A phenylalanine on one of the target's strands, with an aspartate beside it, marked a largely hydrophobic site on a bacterial protein, the transcription regulator TrmB N-terminal domain-containing protein. A minibinder of 69 residues lay across this site with both of its helices.

Target sequence: MNLQEDLKSLGLFPREVKVYLYLLEQGISTPPQIAQGTGIARTNSYNILQDLKEKGLIEEQQKGKRKAYIAKDPEALLRSVEKRHETIERILPDLRAFHAAQKNKPKITFYDGLEQIQEIYWQSLETKNKILHAIGSTKHMSEVMPEFYTKFFEEIHKREIVLHDLLTPASGKEGLPQAQAILKGMYTFQILPEKYKNIPTDILIWDDNIALITFQQPIFGTVLNNKLLAETFRIIFQVMWDGLQR

Starting binder: NQELIDAAAVLQQIIDWFKADKAAADRRIAEDPGGPGIEETRALSRRLGLIIRMLQELLAVLNSEIASQ

Predicted structure:
């Protein structure tokens, strides 16, 4: 039996436990009596008594010209815990909302210009499960960065990365044969319907990352790091992919 | 079809967060246009605007697919 440790776990400081137990055993007592009985300095006993009173565990009474204190029925401990429980229940939905909002916010990295967006493609080669999903146009990349385009696809093959690609119609005519020659059986693709020919952004999805890249001025890219968002984009990719196989 | 609806909701939530960040940057620019770090704040606002536009275009594609089912 460790009553003092149990009371401390309920939020009482060690000196408060001493004073509270003293009052339960001795009854109504003045601060000098409490200080003498517990060994706690008289100046500290006033602060302790005020805190116990605020916690609803003791009551102040008048004994002559001095204040005296008496412990309430120990049921007051239970009522104190019940009030704290009710407070927690009331605020918990708000605290959960704050936590969810922060946890779900993506980390963002910006890339300006052709040289910096090449770094995005190099990062995508770090895919842990060796899968890369892409939406957009190999035509843009092959026209703007032809040597980089070749190196990128050679690295995909060398690293045994499986590339799943949803290509704009223009890409199906112009860039596709070169990609197929380099990647061989590690490349799967489908051609998007004509209604999607004007998708303005190239998209890469790997691990917990999504890259959004434009080759239109200003040339710009961003990588968003967020597990939920990456999973969302893979669902979008898969739905578009499955719809085309019909 | 519920997967697409859930994806659209997630995408809209992310767009709203970036819109809030952009609005905060735009307020800072309006309140102190010559302040310290203001060039970086202007760049951030432009970049967030581009990201929001890219995500809104994708959301429009997604909503079109939802409506077609």
């Amino acid at each position: 039996m460790n009553l003092q440790e149990d009371l401390k776990s309920l939020g009482l400081f060690p000196r408060e436990v001493k004073v509270y137990l003293y009052l339960l055993e001795q009854g109504i007592s003045t601060p000098p009596q409490i200080a003498q009985g517990t060994g706690i300095a008289r100046t500290n006993s006033y602060n302790i008594l005020q805190d116990l009173k605020e916690k609803g565990l003791i009551e102040e009474q008048q004994k002559g010209k001095r204040k005296a204190y008496i412990a309430k029925d120990p049921e007051a401990l239970l009522r104190s815990v019940e009030k704290r429980h009710e407070t927690i229940e009331r605020i918990l939905p708000d605290l959960r909302a704050f936590h969810a909002a922060q946890k779900n916010k993506p980390k963002i990295t910006f890339y300006d210009g052709l040289e910096q967006i090449q770094e995005i493609y190099w990062q995508s080669l770090e895919t842990k499960n060796k899968i890369l999903h892409a939406i957009g146009s190999t035509k843009h990349m092959s026209e703007v960065m032809p040597e980089f385009y070749t190196k990128f696809f050679e690295e995909i093959h060398k690293r045994e990365i499986v590339l799943h690609d949803l290509l704009t119609p223009a890409s199906g005519k112009e860039g596709l044969p070169q990609a197929q020659a380099i990647l061989k059986g590690m490349y799967t693709f489908q051609i998007l319907p004509e209604k999607y020919k004007n998708i303005p952004t190239d998209i890469l999805i790997w691990d917990d990352n999504i890259a959004l890249i434009t080759f239109q001025q200003p040339i710009f890219g961003t990588v968003l790091n967020n597990k939920l968002l990456a999973e969302t984009f893979r669902i979008i990719f898969q739905v578009m992919w499955d719809g085309l196989q019909r | 079809n519920q997967e697409l609806i859930d994806a659209a909701a997630v995408l809209q939530q992310i767009i709203d967060w970036f819109k809030a960040d952009k609005a905060a940057a735009d307020r800072r620019i309006a309140e102190d246009p010559g302040g310290p770090g203001i060039e970086e704040t202007r760049a951030l606002s432009r970049r967030l605007g581009l990201i929001i536009r890219m995500l809104q275009e994708l959301l429009a594609v997604l909503n079109s697919e939802i409506a077609s089912q």

All structures and binding outcomes here were computed, and none was measured in the lab. Each step made one or more substitutions in the incumbent, meaning the best design so far.

The first step changed binder arginine 47 to tyrosine, and the variant ranked about equally with the incumbent for predicted binding. From the second helix, Arg47 had rested against target Phe110 and Phe220 and formed a salt bridge with Asp112. Tyrosine kept both aromatic neighbours and hydrogen-bonded to the aspartate, so one polar link may have stood in for another. Arginine stayed.

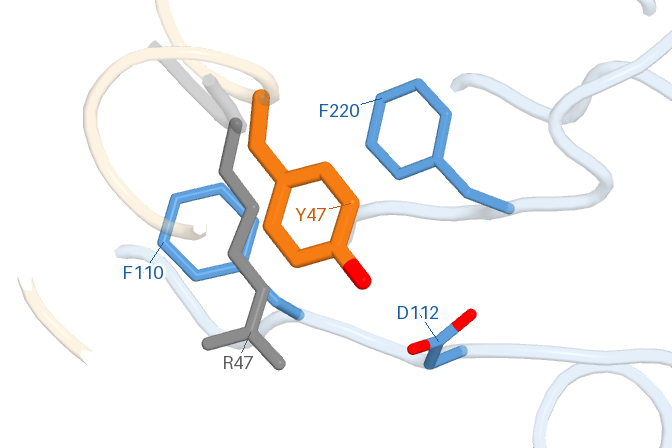
Arginine 47 to tyrosine, with the old side chain gray, the new one orange, and target Phe110, Asp112 and Phe220 blue. These views use one predicted model apiece and draw its polar contacts as dashes; only those that persist from model to model count as bonds in the text.

With isoleucine 14 changed to threonine, the binder was predicted to bind far better. This first-helix residue had touched target Pro106 and Leu229, whereas threonine touched only Leu229, and binder Met54 lost contact with target Thr201 and Phe220. These losses did not explain the gain, though a smaller, more polar side chain may have suited the spot. Thr14 was carried forward.

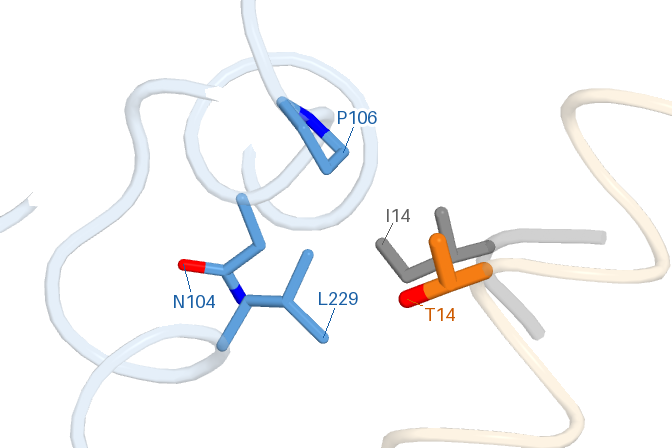
Isoleucine 14 to threonine, near target Asn104, Pro106 and Leu229.

Changing alanine 7 to glycine and leucine 58 to phenylalanine gave a variant that gained predicted affinity. Position 7, in the first helix, only grazed the target before and after. In the second helix, Phe58 kept leucine's contacts with target Ile203 and Phe233 and also reached Ile135 and Ile236, while binder Met54 recovered its lost partners. Neither substitution could be credited alone, and both entered the incumbent.

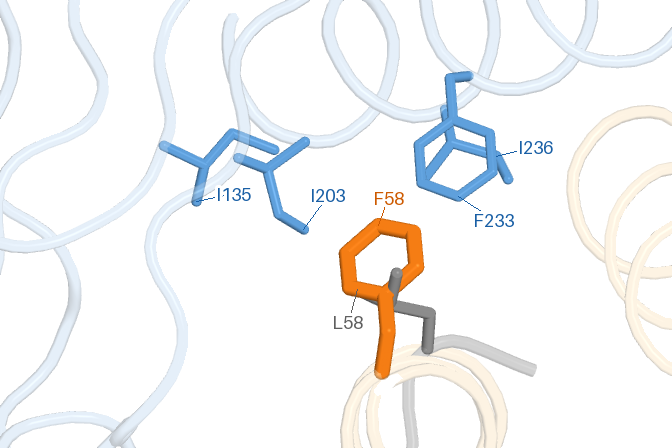
Leucine 58 to phenylalanine, among target Ile135, Ile203, Phe233 and Ile236.

The modelled effect of changing phenylalanine 58 to valine was about neutral. Of the ring's hydrophobic partners on the target, valine retained only Phe233. Filling this pocket therefore seemed optional, a reason for caution in attributing the previous gain to the ring. The incumbent kept Phe58.

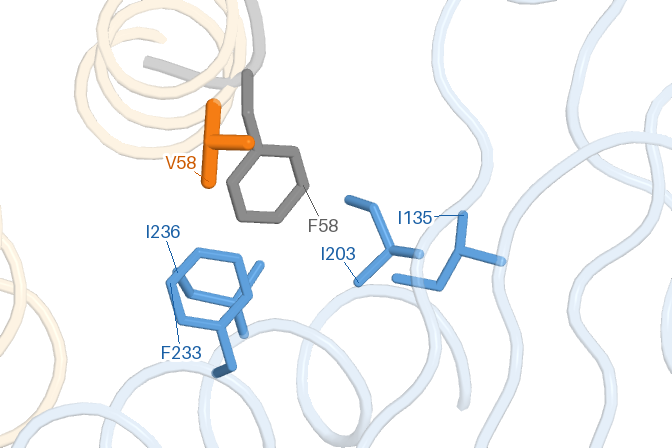
Phenylalanine 58 to valine, among target Ile135, Ile203, Phe233 and Ile236.

Compared with the incumbent, a variant changing tryptophan 17 to phenylalanine ranked about level for computed binding. The first-helix tryptophan had lain against target Asn104, Lys105 and Pro106. The smaller ring exchanged Pro106 for Ala101, suggesting that either aromatic group could cover this patch. Trp17 remained.

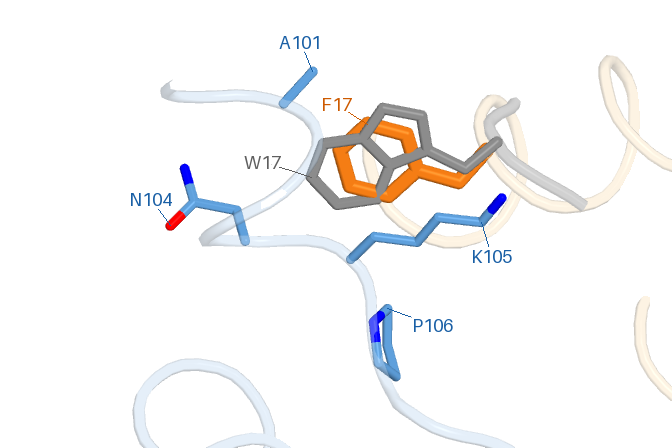
Tryptophan 17 to phenylalanine, beside target Ala101, Asn104, Lys105 and Pro106.

Once leucine 55 was changed to arginine, the binder was expected to bind far worse. Leucine had met target Leu212 from the second helix, but the variant could not be placed reliably on the target, leaving no new contacts to interpret. The likely problem was the cost of burying a charge among hydrophobic side chains. The substitution was dropped.

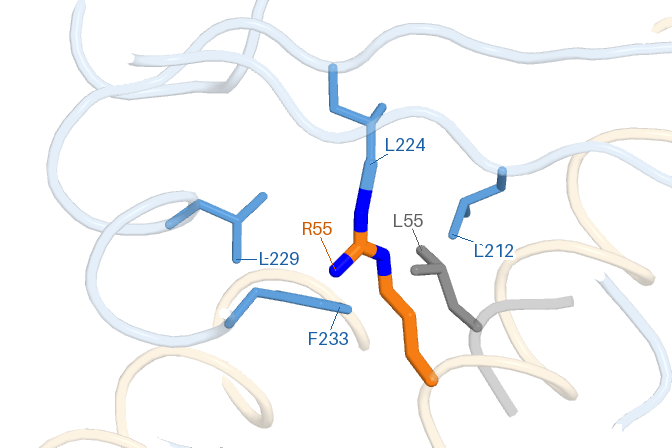
Leucine 55 to arginine, with target Leu212, Leu224, Leu229 and Phe233.

The leucine 44 to proline variant lost predicted affinity. Leu44 had leaned on target Phe110, whereas proline found no lasting partner, and contacts shifted along both binder helices. Proline lacks the backbone amide hydrogen used in helical hydrogen bonds, so it may have disturbed the second helix as well as removing a contact. Leucine was retained.

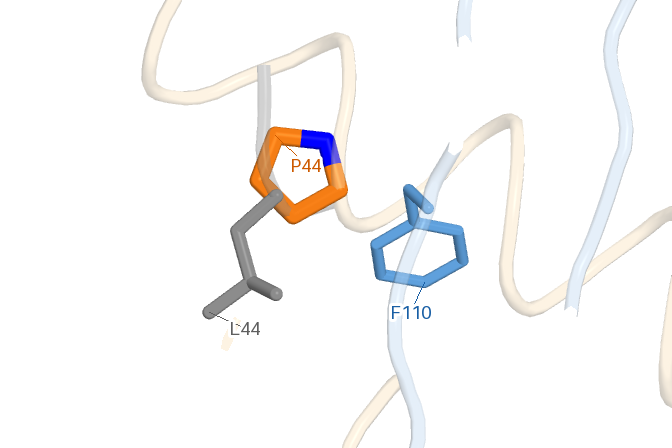
Leucine 44 to proline, next to target Phe110.

The computed effect of changing arginine 47 to methionine was strongly negative. Methionine still touched target Phe110 and Phe220, but the salt bridge to Asp112 vanished, and several contacts elsewhere rearranged. Read alongside the tolerated tyrosine, this suggested that position 47 needed a polar link to the aspartate in addition to packing. The incumbent stood.

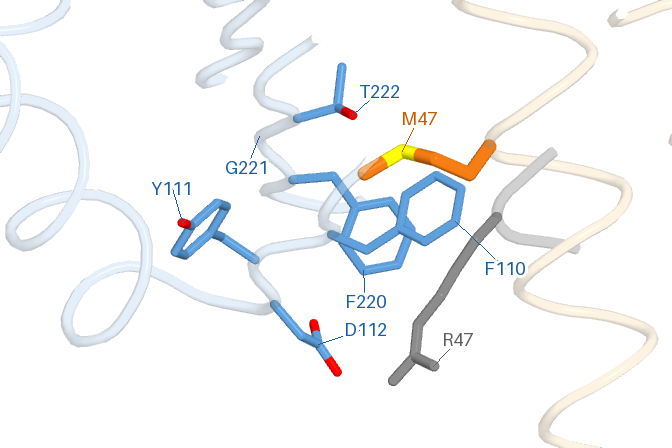
Arginine 47 to methionine, with target residues including Phe110, Asp112 and Phe220.

A step changing glutamate 3 to leucine and arginine 47 to glutamine ranked far below the incumbent for predicted binding. Near the start of the first helix, Leu3 touched target Ile235 as glutamate had. Gln47 kept target Phe220 but lost Phe110 and Asp112. The missing aspartate link fitted the methionine result, although this pairing did not isolate it. Neither substitution was kept.

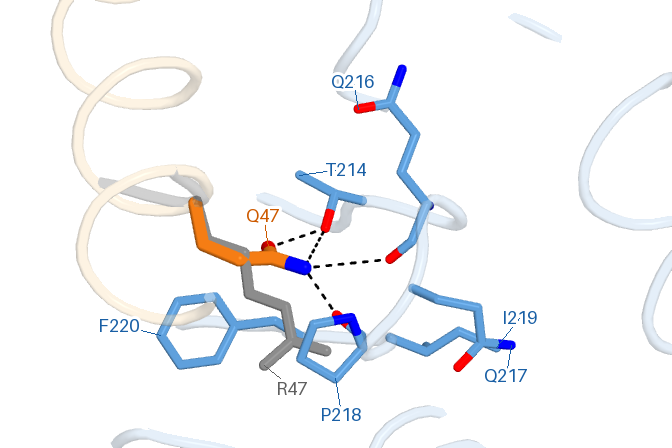
Arginine 47 to glutamine, with the old binder laid onto the new pose, near target Thr214, Gln217, Pro218 and Phe220.

With isoleucine 51 changed to threonine, the binder was predicted to bind better. This second-helix position kept target Ile108 and Thr222 while releasing Phe110 and Phe220. Elsewhere, binder Leu48 picked up target Phe110, and binder Glu3 reached target Val239. The smaller side chain may have let the helices settle differently, since no new hydrogen bond appeared to account for the gain. Thr51 joined the incumbent.

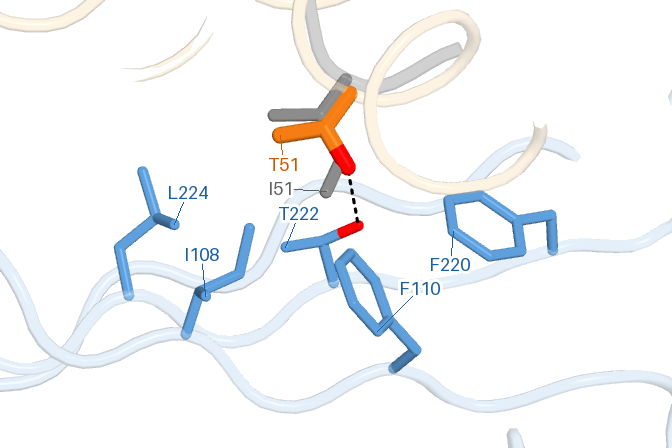
Isoleucine 51 to threonine, among target Ile108, Phe110, Phe220, Thr222 and Leu224.

The tryptophan 17 to tyrosine variant roughly kept its modelled affinity. In this incumbent, tryptophan spanned target Ala101, Asn104, Lys105 and Pro106, while tyrosine met only Asn104 and Lys105. As with phenylalanine, a smaller ring appeared sufficient but offered no advantage, and Trp17 stayed.

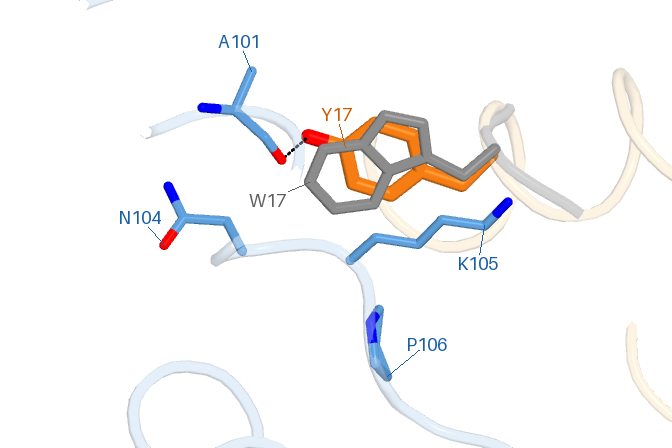
Tryptophan 17 to tyrosine, beside target Ala101, Asn104, Lys105 and Pro106.

The joint effect of changing glutamate 57 to phenylalanine and glutamate 65 to leucine, both in the second helix, was predicted to be about neutral. Phe57 kept target Pro200 and traded a hydrogen bond with Thr201 for contact with Ile199. Leu65 gave up a salt bridge to target Lys195 and a hydrogen bond to Tyr196, meeting Val239 and Met240 instead. New hydrophobic packing may have offset the lost polar bonds. Both glutamates were retained.

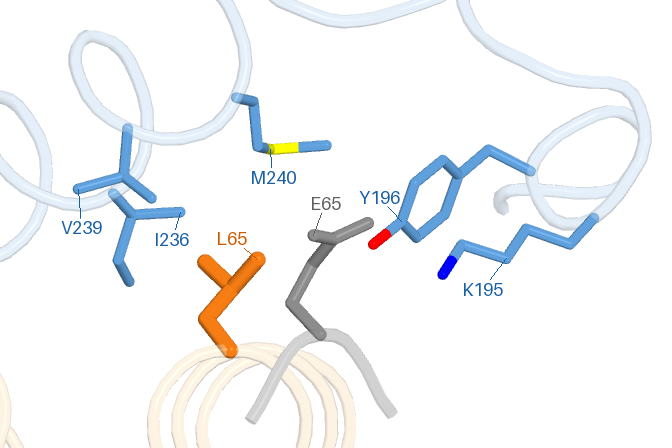
Glutamate 65 to leucine, with target Lys195, Tyr196, Ile236, Val239 and Met240.

Set against the incumbent, a variant changing arginine 47 to valine and leucine 48 to phenylalanine ranked far lower for computed binding. Both positions still touched target Phe110, but the short, nonpolar valine reached neither Phe220 nor Asp112. Loss of the aspartate link was again a plausible cause, although a cost from the bulkier binder Phe48 could not be excluded. The pair was discarded.

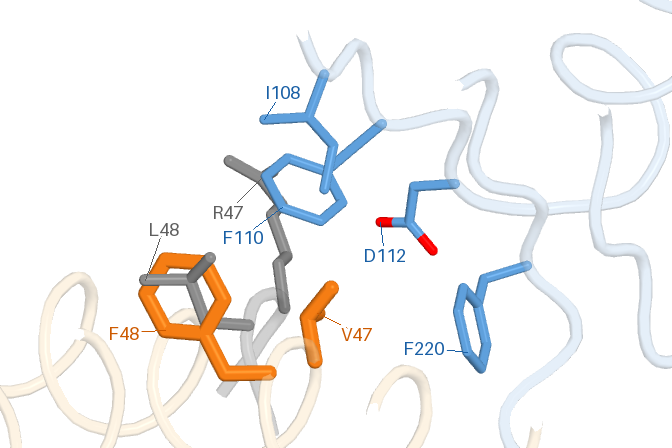
Arginine 47 to valine and leucine 48 to phenylalanine, near target Ile108, Phe110, Asp112 and Phe220.

After valine 10 was changed to asparagine, the binder was expected to bind about as well as before. Valine had rested on target Thr232 from the first helix. Asparagine hydrogen-bonded to that threonine and touched target Leu228, apparently an even exchange at a spot that accepted either chemistry. Val10 remained.

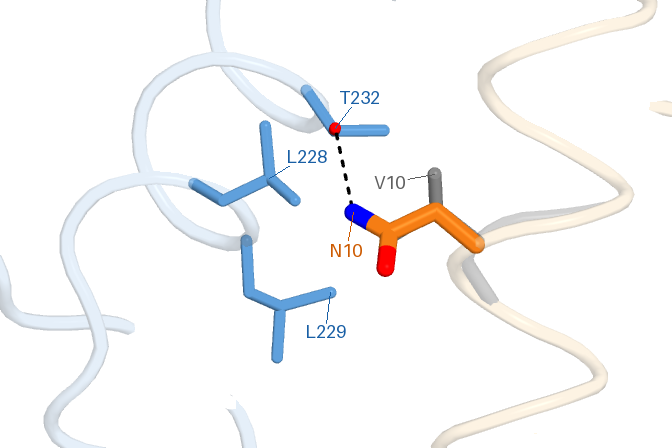
Valine 10 to asparagine, beside target Leu228, Leu229 and Thr232.

Changing glutamine 12 to glutamate and valine 61 to isoleucine left predicted affinity about the same. Position 12, in the first helix, had no consistent target partner in either form. In the second helix, Ile61 met target Tyr196 and Ile199 just as valine had, so its extra carbon found nothing new. Neither substitution was adopted.

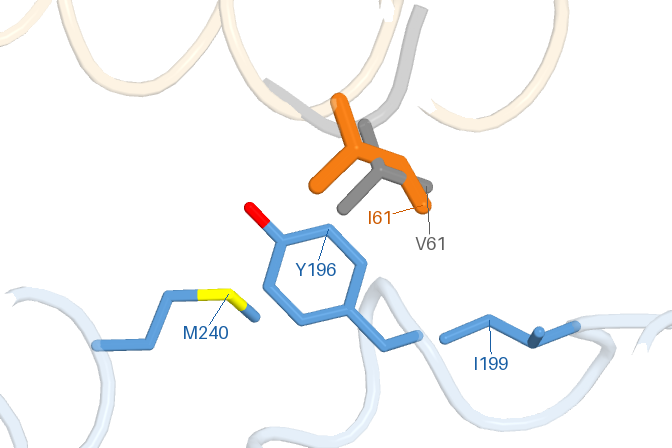
Valine 61 to isoleucine, near target Tyr196, Ile199 and Met240.

The best design overall combined alanine 7 to glycine, isoleucine 14 to threonine, isoleucine 51 to threonine and leucine 58 to phenylalanine. It ranked far above the start for predicted binding, and its interface was modelled with confidence.

Final binder: NQELIDGAAVLQQTIDWFKADKAAADRRIAEDPGGPGIEETRALSRRLGLTIRMLQEFLAVLNSEIASQ

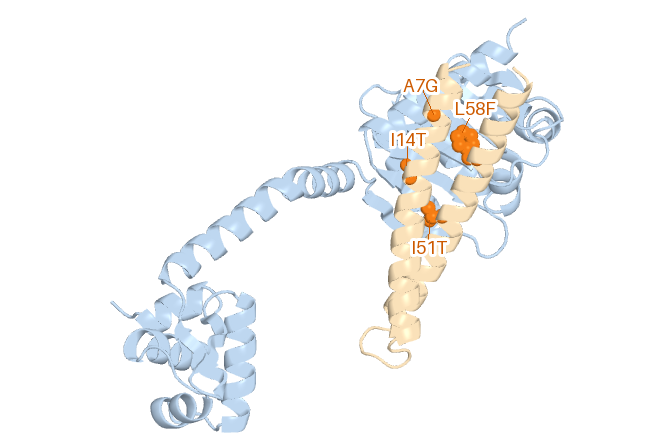
The whole final complex, with the target pale blue, the binder pale orange and the side chains that differ from the start as orange spheres.

Taken together, the predictions favored a binder whose position 47 both lay against target Phe110 and Phe220 and bonded to Asp112, as arginine and tyrosine did. They favored leucine at binder positions 44 and 55, facing target Phe110 and Leu212 respectively, and the smaller, polar threonine over isoleucine at 14 and 51. Binder Gly7 and Phe58 were favored as a pair, though valine served about equally at 58. Position 17 accepted every aromatic ring tried, position 10 took valine or asparagine, and 57 and 65 tolerated a joint switch to hydrophobic side chains. The changes to avoid, by these predictions, were a charged arginine at 55, a proline within the helix at 44, and side chains at 47 that let go of the target's aspartate.